Our target is DNA polymerase III subunit delta from Flavobacteriales.

Here is the target sequence: MFVYLDMFLNDVLGHDVQKKSLAGSLAVKRVPHAQLFEGADGNGLLTVALAYANTVVCGDNPRETSIRKALRMVHPDIHFVFPTAATSGIKTKPTSNDFLNKWRGFVSEQPFGSLYNWMRYLEAENKQGIINVNDALSVIEKVRFKSFEGGWKCVIIWHAEKLTLAASNKLLKSIEEPPAKTLFILLCPDAYKLIATIRSRCQRTRFGGVEQNLIAQHLEKKGVARTLSAAVASQSKGNVGKALELVGQQNELAQYEDWFVAWVRTAFRAKGNKAVVLELSKWSQSLASKGIETQKQFLSFAIQTFRAALMNHYKLEAVASFHPKTDFKLERFASFIHGANILPIITSLEDSIYHLSRNGSPQMIFAELSFKLTRLLHTKA

And here is the starting minibinder: MDIFEVLEEMLREFRKHPSPEHFEKILEEKKEEVKAKGLSDDEVELVFEIVKEVYRMYMESLE

In silico complex, binder last:
């Protein structure tokens, strides 16, 4: 028994060369006590570091409870250090320990997330995240005690380039001469942003992008359509975090397209059909129930779509910039857009954005806009 | 005027977010004006039904 030694690393997306090297070091029981993982946010360095730390700490014959603690990021012999900032809940002298619950949530939801994504998760996106001297002191104290489970202790320092000079100096001795069975894994995008004395003590492992086909397969397993998965994987250039970001952007655009298509098709059916008034009212109230940022983004999408329809109507080359995410046919829609109605339509959409920004009622704004759009779409050329 | 033009104009009147009492007063005052726009009795009834529903949804959003 057995079998759990490789389970953590086998689940990590990509990086087969690095995983093989790390597993080889474990197999011969030669674990460098200070390691530096270098690579871009989104390439999955943290997923490798977690898997490696879990493997080292859980050991050759792990108990089921130790495995569960490791997978939940609550193992008492695995310590996390990461950039923080003051927030509404923690206003002075924040440390990584103050945010461990949020950190676990963030890593679970966004295992390929960037430092910016983490600061946004903290609602501190306008602040520089740092790892202060109190973080360094806290982890130095923890690793001086015997491990809780009798084996290795591991410290993962995410974005080690955010260590203040004071924090770096405090850690230096522990990195040079660590306590028994203590592993430091430092992660950073660029090793040269880490002070030279720490960098020189670490065994460096460089992580490039993940292979395009592996990214595409990962997206397909998450339910992303095969065609989109391939396109996004190609565009991401090996960065899984970027690929996931691109998927999110495409899903929003497809949703806005669906809303827009339903809206304008209903408005077109209005001629001679009074029941459409009720359908437009229902559509309007559905949009009014969304948040203000969603409402404004949808209206901006609508403006761009009407502009694209105008260009198509006049056979302008710029039409190629419109790429529908659904079966929407811009060409059929464009036949209803002309010089007499385009300016009033765009103006009405822009006015609606303005009134929403001024605390206007979405219920009334979207309903009025829907009935006005219906009239404008039936305006003769 | 057609029903869409009437609805557009009616909803514009309520952008100022009137109180429930003021809303009902404006609605009653507009009743004869809407009838004069050439809509059928069924169309007039539908106009007021929709305007009342939109206002109700707005008031619920404030809770």
């Amino acid at each position: 028994m057995f079998v759990y030694l490789d389970m953590f690393l086998n689940d990590v997306l990509g990086h087969d060369v690095q995983k093989k090297s790390l597993a080889g070091s474990l197999a011969v029981k030669r674990v460098p006590h200070a390691q530096l993982f270098e690579g871009a946010d989104g390439n999955g360095l943290l997923t490798v570091a977690l898997a490696y730390a879990n493997t080292v700490v859980c050991g050759d014959n792990p108990r089921e409870t130790s495995i569960r603690k490791a997978l939940r990021m609550v193992h008492p012999d695995i310590h996390f250090v990461f950039p923080t900032a003051a927030t509404s809940g923690i206003k002075t002298k924040p440390t990584s320990n103050d945010f461990l619950n949020k950190w676990r949530g963030f890593v679970s939801e966004q295992p390929f997330g960037s430092l910016y994504n983490w600061m946004r998760y903290l609602e501190a996106e306008n602040k520089q995240g740092i790892i202060n001297v109190n973080d360094a002191l806290s982890v130095i104290e923890k690793v001086r005690f015997k491990s809780f489970e009798g084996g290795w202790k591991c410290v993962i320092i995410w974005h080690a380039e955010k260590l203040t000079l004071a924090a770096s100096n405090k850690l230096l001795k522990s990195i040079e001469e660590p306590p028994a069975k203590t592993l430091f894994i430092l992660l950073c995008p660029d090793a040269y942003k880490l002070i030279a004395t720490i960098r020189s003590r670490c065994q460096r492992t460089r992580f490039g992008g993940v292979e395009q086909n592996l990214i595409a397969q990962h997206l397909e397993k998450k339910g992303v359509a095969r065609t989109l998965s391939a396109a996004v994987a190609s565009q991401s250039k090996g960065n899984v975090g970027k690929a996931l970001e691109l998927v999110g952007q495409q899903n929003e655009l497809a949703q806005y397209e669906d809303w827009f298509v339903a809206w304008v098709r209903t408005a077109f059916r209005a001629k001679g059909n009074k029941a459409v008034v009720l359908e437009l009212s229902k559509w309007s109230q559905s949009l009014a129930s969304k948040g203000i940022e969603t409402q404004k983004q949808f209206l901006s999408f609508a403006i761009q779509t009407f502009r694209a329809a105008l260009m198509n109507h006049y056979k302008l080359e710029a039409v190629a910039s419109f790429h529908p995410k659904t079966d929407f046919k811009l060409e059929r829609f464009a036949s209803f857009i002309h010089g007499a109605n385009i300016l009033p339509i765009i103006t009405s959409l822009e006015d609606s954005i303005y009134h929403l920004s001024r605390n206007g009622s979405p219920q009334m704004i979207f309903a009025e806009l829907s009935f006005k759009l219906t009239r404008l779409l039936h305006t003769k050329a | 005027m057609d029903i869409f033009e009437v609805l557009e104009e009616m909803l514009r009147e309520f952008r100022k977010h009137p109180s429930p009492e003021h809303f009902e007063k404006i609605l009653e005052e507009k009743k004869e004006e809407v009838k004069a726009k050439g809509l059928s009795d069924d169309e007039v009834e539908l106009v007021f039904e929709i305007v009342k529903e939109v206002y109700r949804m707005y008031m619920e959003s404030l809770e």

Every structure and every change in binding we discuss is a computer prediction, not an experimental observation.

We begin with the binder's Glu43 to Arg. This glutamate, in helix 3, forms a salt bridge with the target's Lys274. The Arg43 form of the binder is predicted to grip the target about as tightly as the starting design, which remains the running best. Arginine finds no steady partner, as you might expect beside another positive charge. Perhaps the old bridge contributes little, or perhaps a new one, from the binder's Asp2 to the target's Lys271, compensates.

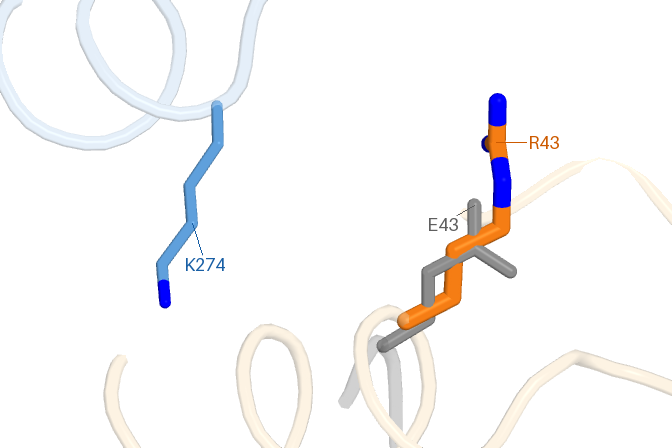
Glu43 to Arg beside Lys274, with the old side chain in gray, the new one in orange and target residues in blue. Only one of the repeated predictions is pictured each time, with dashes for its possible hydrogen bonds; the description keeps to bonds found in a majority of the models.

Now take Arg56 to Glu, also in helix 3, where the arginine has no steady contact with the target. Should the binder carry this substitution, its predicted affinity will rise, so we carry Glu56 forward. The glutamate makes no steady contact either. Elsewhere, the binder's Arg15 gains the target's Ile365 while its His17 leaves Gly360 and Ser361, but these shifts offer no clear explanation.

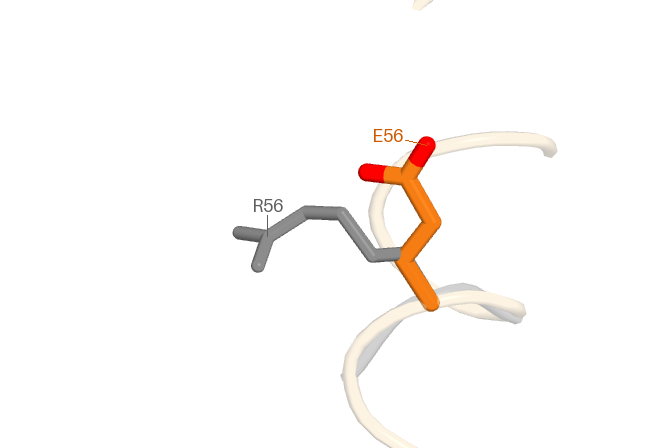
Arg56 to Glu, with no target residue near enough to be drawn.

Next comes Val54 to Leu. This helix 3 valine rests against the target's Gln363, Met364 and Ala367. In the Leu54 variant, the modelled bond with the target is far weaker than in the running best, and we keep valine. Leucine loses Gln363, and the binder's Ile50 comes away from the target's Phe371. The longer side chain probably fits poorly here and disturbs the packing around it.

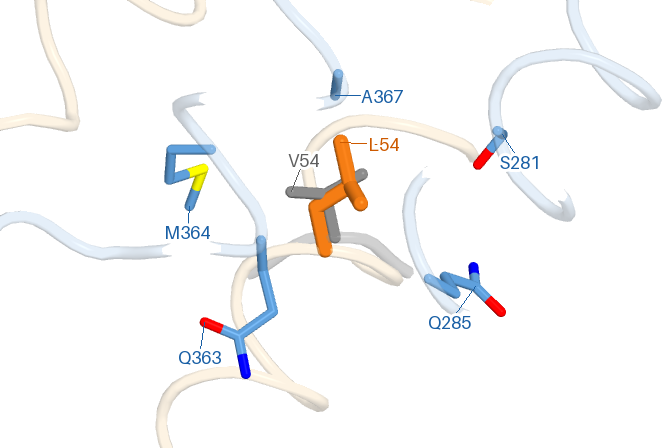
Val54 to Leu, with the target's Ser281, Gln285, Gln363, Met364 and Ala367.

Let's move to helix 1 and Leu7 to Phe. The leucine touches a hydrophobic pair on the target, Val277 and Phe371. The substitution yields a binder that, compared to the running best, is expected to grip far less firmly, so it is dropped. The ring still reaches both partners, but the binder's Ile3 loses Val277 and its Phe4 loses Leu280. That suggests the extra bulk pushes its neighbors out of place.

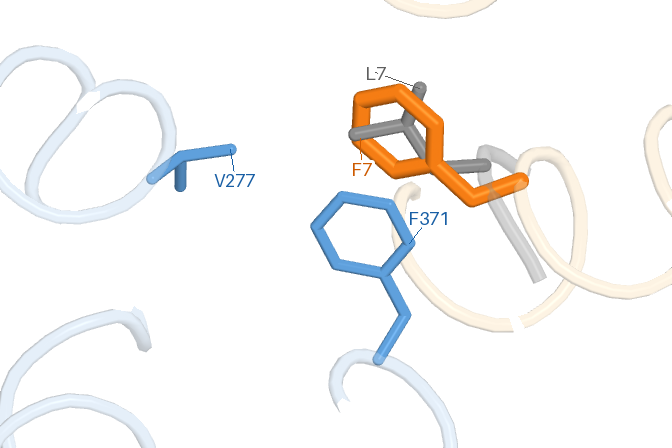
Leu7 to Phe, with the target's Val277 and Phe371.

What about Leu7 to Met, against that same pair? Here's the takeaway: predicted binding deteriorates, and leucine stays. Methionine holds on to the target's Phe371 but misses Val277. It is hydrophobic and similar in size, so the likely difference is shape, with a flexible, unbranched chain filling the space less well.

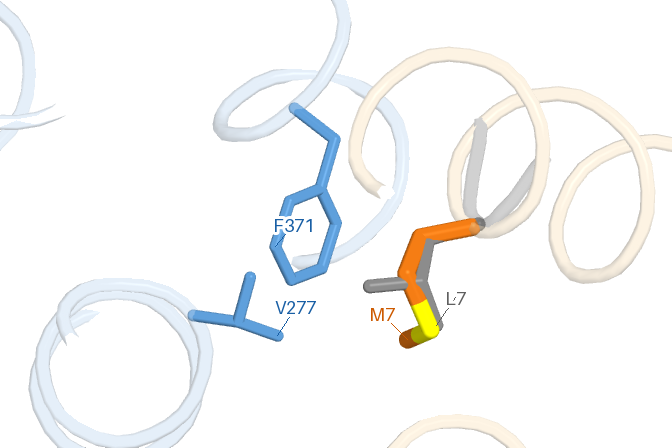
Leu7 to Met, with the target's Val277 and Phe371.

We also have Leu7 to Thr, again replacing the leucine that spans Val277 and Phe371. The Thr7 form is predicted to grip the target far less tightly, and we set it aside. Threonine reaches only Phe371, and the binder's Arg15 loses its hydrogen bond to the target's His355. A short, polar side chain presumably leaves this oily spot underfilled.

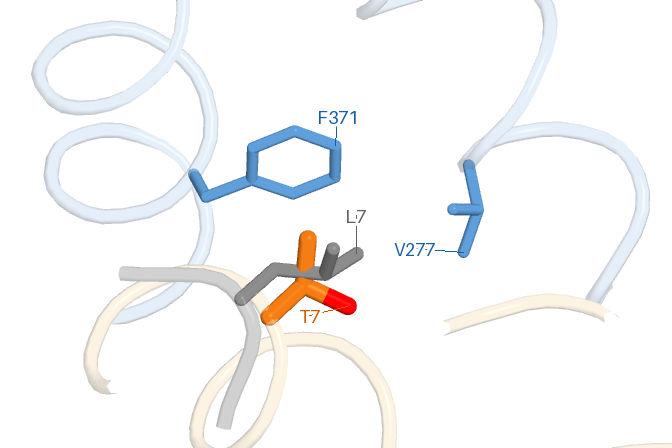
Leu7 to Thr, with the target's Val277 and Phe371.

One turn along the helix, consider Leu11 to Phe. This leucine lies against the target's Ala367, Glu368 and Phe371. Should the binder carry Phe11, its computed affinity will rise, and this becomes the running best. The ring keeps those partners and extends to Met364, while the binder's Glu8 settles against Phe371. There seems to be room here for a broader hydrophobic side chain.

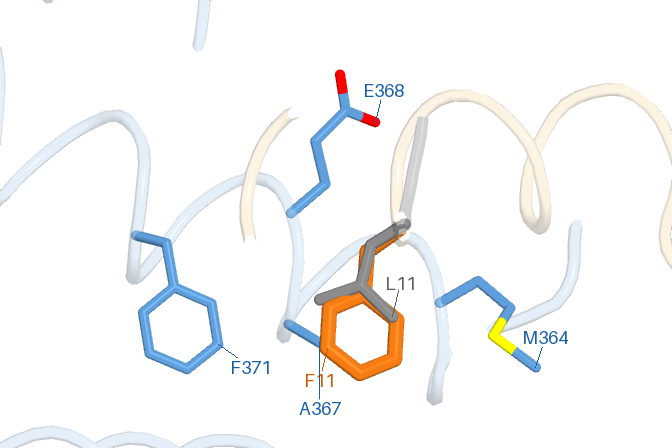
Leu11 to Phe, with the target's Met364, Ala367, Glu368 and Phe371.

The next variant combines Phe14 to Leu, His22 to Phe and Val54 to Thr. Phe14, in helix 1, touches the target's Met364, and His22, in helix 2, has no steady target contact. Val54 now meets Gln285, Gln363 and Met364. In this variant, the predicted bond is stronger than in the running best, so we carry all three forward.

Leu14 keeps Met364, Phe22 still has no steady partner, and Thr54 keeps Gln363 and Met364. The binder's Met57 also gains the target's Ser289 and Gln363. Threonine has valine's compact shape plus a hydroxyl, which may suit the nearby glutamines, but we cannot credit any one substitution.

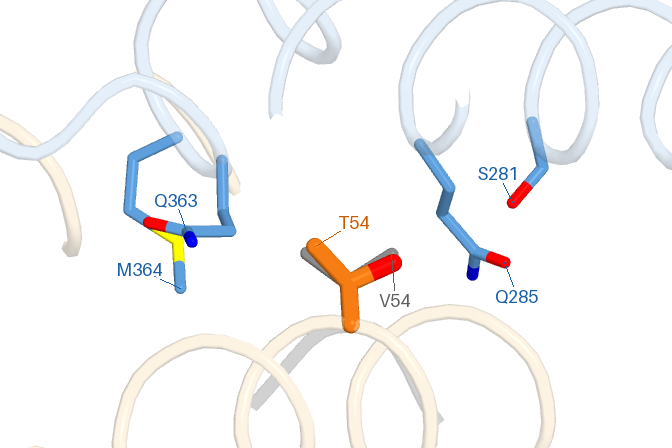
Val54 to Thr, with the target's Ser281, Gln285, Gln363 and Met364.

Now we combine Leu7 to Asn, Arg12 to Tyr and Arg15 to Lys, all in helix 1. Leu7 spans the target's Val277 and Phe371, and both arginines form salt bridges with its Glu368. Arg15 also hydrogen-bonds to His355 and touches Ile365. Together, these yield a binder predicted to grip far less firmly than the running best, and none is kept.

Asn7 loses Val277, and Tyr12 touches Glu368 but cannot pair charges with it. Lys15 preserves its salt bridge and meets Met364, yet gives up His355 and Ile365. What we have seen at position 7 makes asparagine a suspect, though any of the three could contribute.

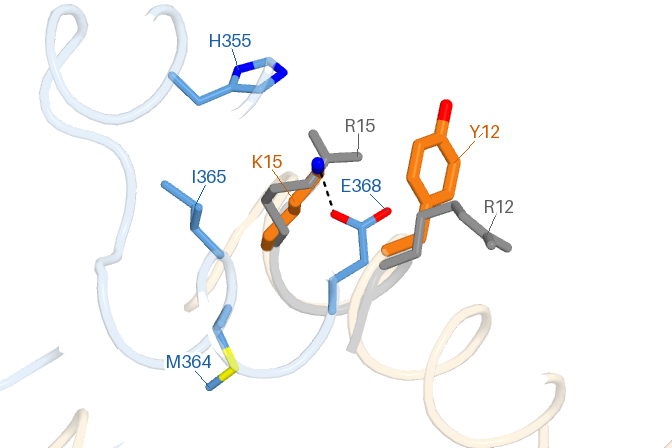
Arg15 to Lys and Arg12 to Tyr, with the target's His355, Met364, Ile365 and Glu368.

Near the start of helix 1, we have Phe4 to Leu. The ring lies among the target's Ala270, Val276, Val277, Leu280, Phe371 and Thr374. The takeaway here is that predicted binding holds roughly steady, and the running best is unchanged. Leucine gives up Val276 and Leu280, adds Lys271 and keeps the rest. Apparently a smaller hydrophobic side chain covers enough of this patch, perhaps helped by a new hydrogen bond from the binder's Thr54 to the target's Gln285.

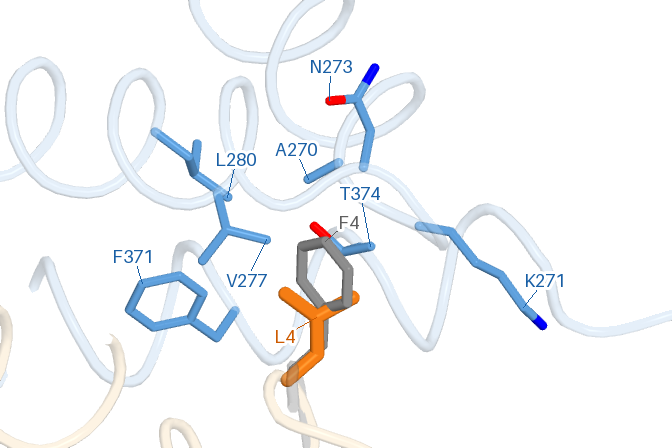
Phe4 to Leu, with the target's Ala270, Lys271, Asn273, Val277, Leu280, Phe371 and Thr374.

Take Leu7 to Ser, Arg12 to Ala and Leu46 to Phe together. Leu7 touches the target's Val277 and Phe371, Arg12 pairs with its Glu368, and Leu46, in helix 3, rests on its Val277 and Leu278. This form of the binder is expected to grip less tightly, so we leave it behind. Ser7 misses Val277 and Ala12 loses the salt bridge, while Phe46 keeps its partners and adds Lys274. The losses in helix 1 plausibly outweigh any gain, but we cannot separate the effects.

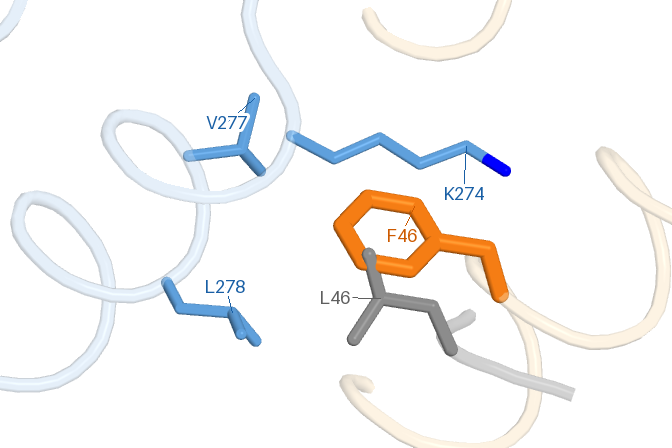
Leu46 to Phe, with the target's Lys274, Val277 and Leu278.

Then there is Met57 to Ala, in helix 3. The methionine stretches across the target's Gln285, Ala288, Ser289 and Gln363. Should the binder carry Ala57, its predicted affinity will hold about steady, and the running best keeps methionine. Alanine only grazes the two glutamines, so methionine's contacts with this largely polar patch probably add little.

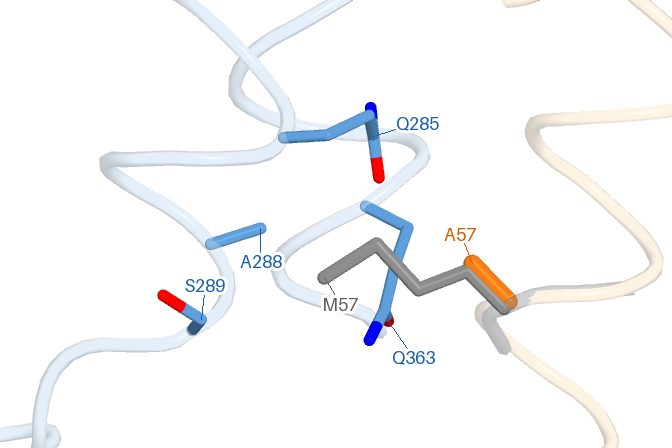
Met57 to Ala, with the target's Gln285, Ala288, Ser289 and Gln363.

Now consider Phe4 to Tyr, back at the ring that lies among the target's Ala270, Val276, Val277, Leu280, Phe371 and Thr374. In the Tyr4 variant, the modelled bond is about as strong as in the running best, so phenylalanine stays. Tyrosine keeps most of the packing and hydrogen-bonds to the backbone of Ala270, but loses Val276, while the binder's Leu7 slips off Val277. The hydrogen bond may simply offset those losses and the cost of taking a hydroxyl out of water.

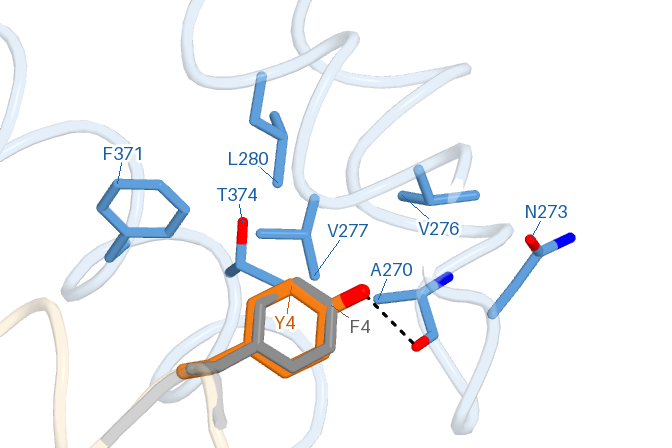
Phe4 to Tyr, with the target's Ala270, Asn273, Val276, Val277, Leu280, Phe371 and Thr374.

That leaves our overall best, carrying Leu11 to Phe, Phe14 to Leu, His22 to Phe, Val54 to Thr and Arg56 to Glu. It is predicted to bind far better than the starting design, and its interface is modelled with confidence.

Here is its sequence: MDIFEVLEEMFRELRKHPSPEFFEKILEEKKEEVKAKGLSDDEVELVFEIVKETYEMYMESLE

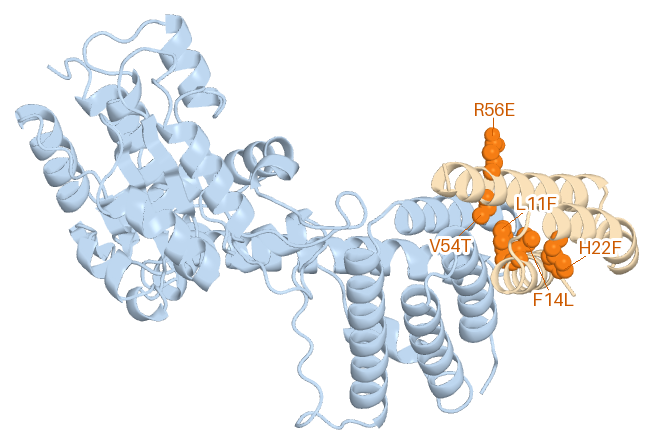
The whole final complex, with the target in pale blue, the binder in pale orange and the side chains that differ from the start as orange spheres.

So what does this target want? The predictions favor hydrophobic side chains from binder helices 1 and 3, fitted to the target's Val277, Leu278, Met364 and Phe371. They favor leucine at binder position 7, where bulkier, unbranched and polar replacements all fare worse, and phenylalanine at 11. Position 4 accepts phenylalanine, leucine or tyrosine. Position 54 suits a compact valine or threonine, so avoid leucine there.

Around that core, the best model pairs the binder's Arg12 and Arg15 with the target's Glu368, and its Glu8 with Arg375, though no variant tests those pairs alone. Glu56 is favored for reasons the contacts leave open, and Leu14 and Phe22 are supported only together with Thr54. The Glu43 salt bridge and the long side chain of Met57 each appear dispensable. Above all, the predictions favor a close fit in the hydrophobic core, with added bulk only where the target has room for it.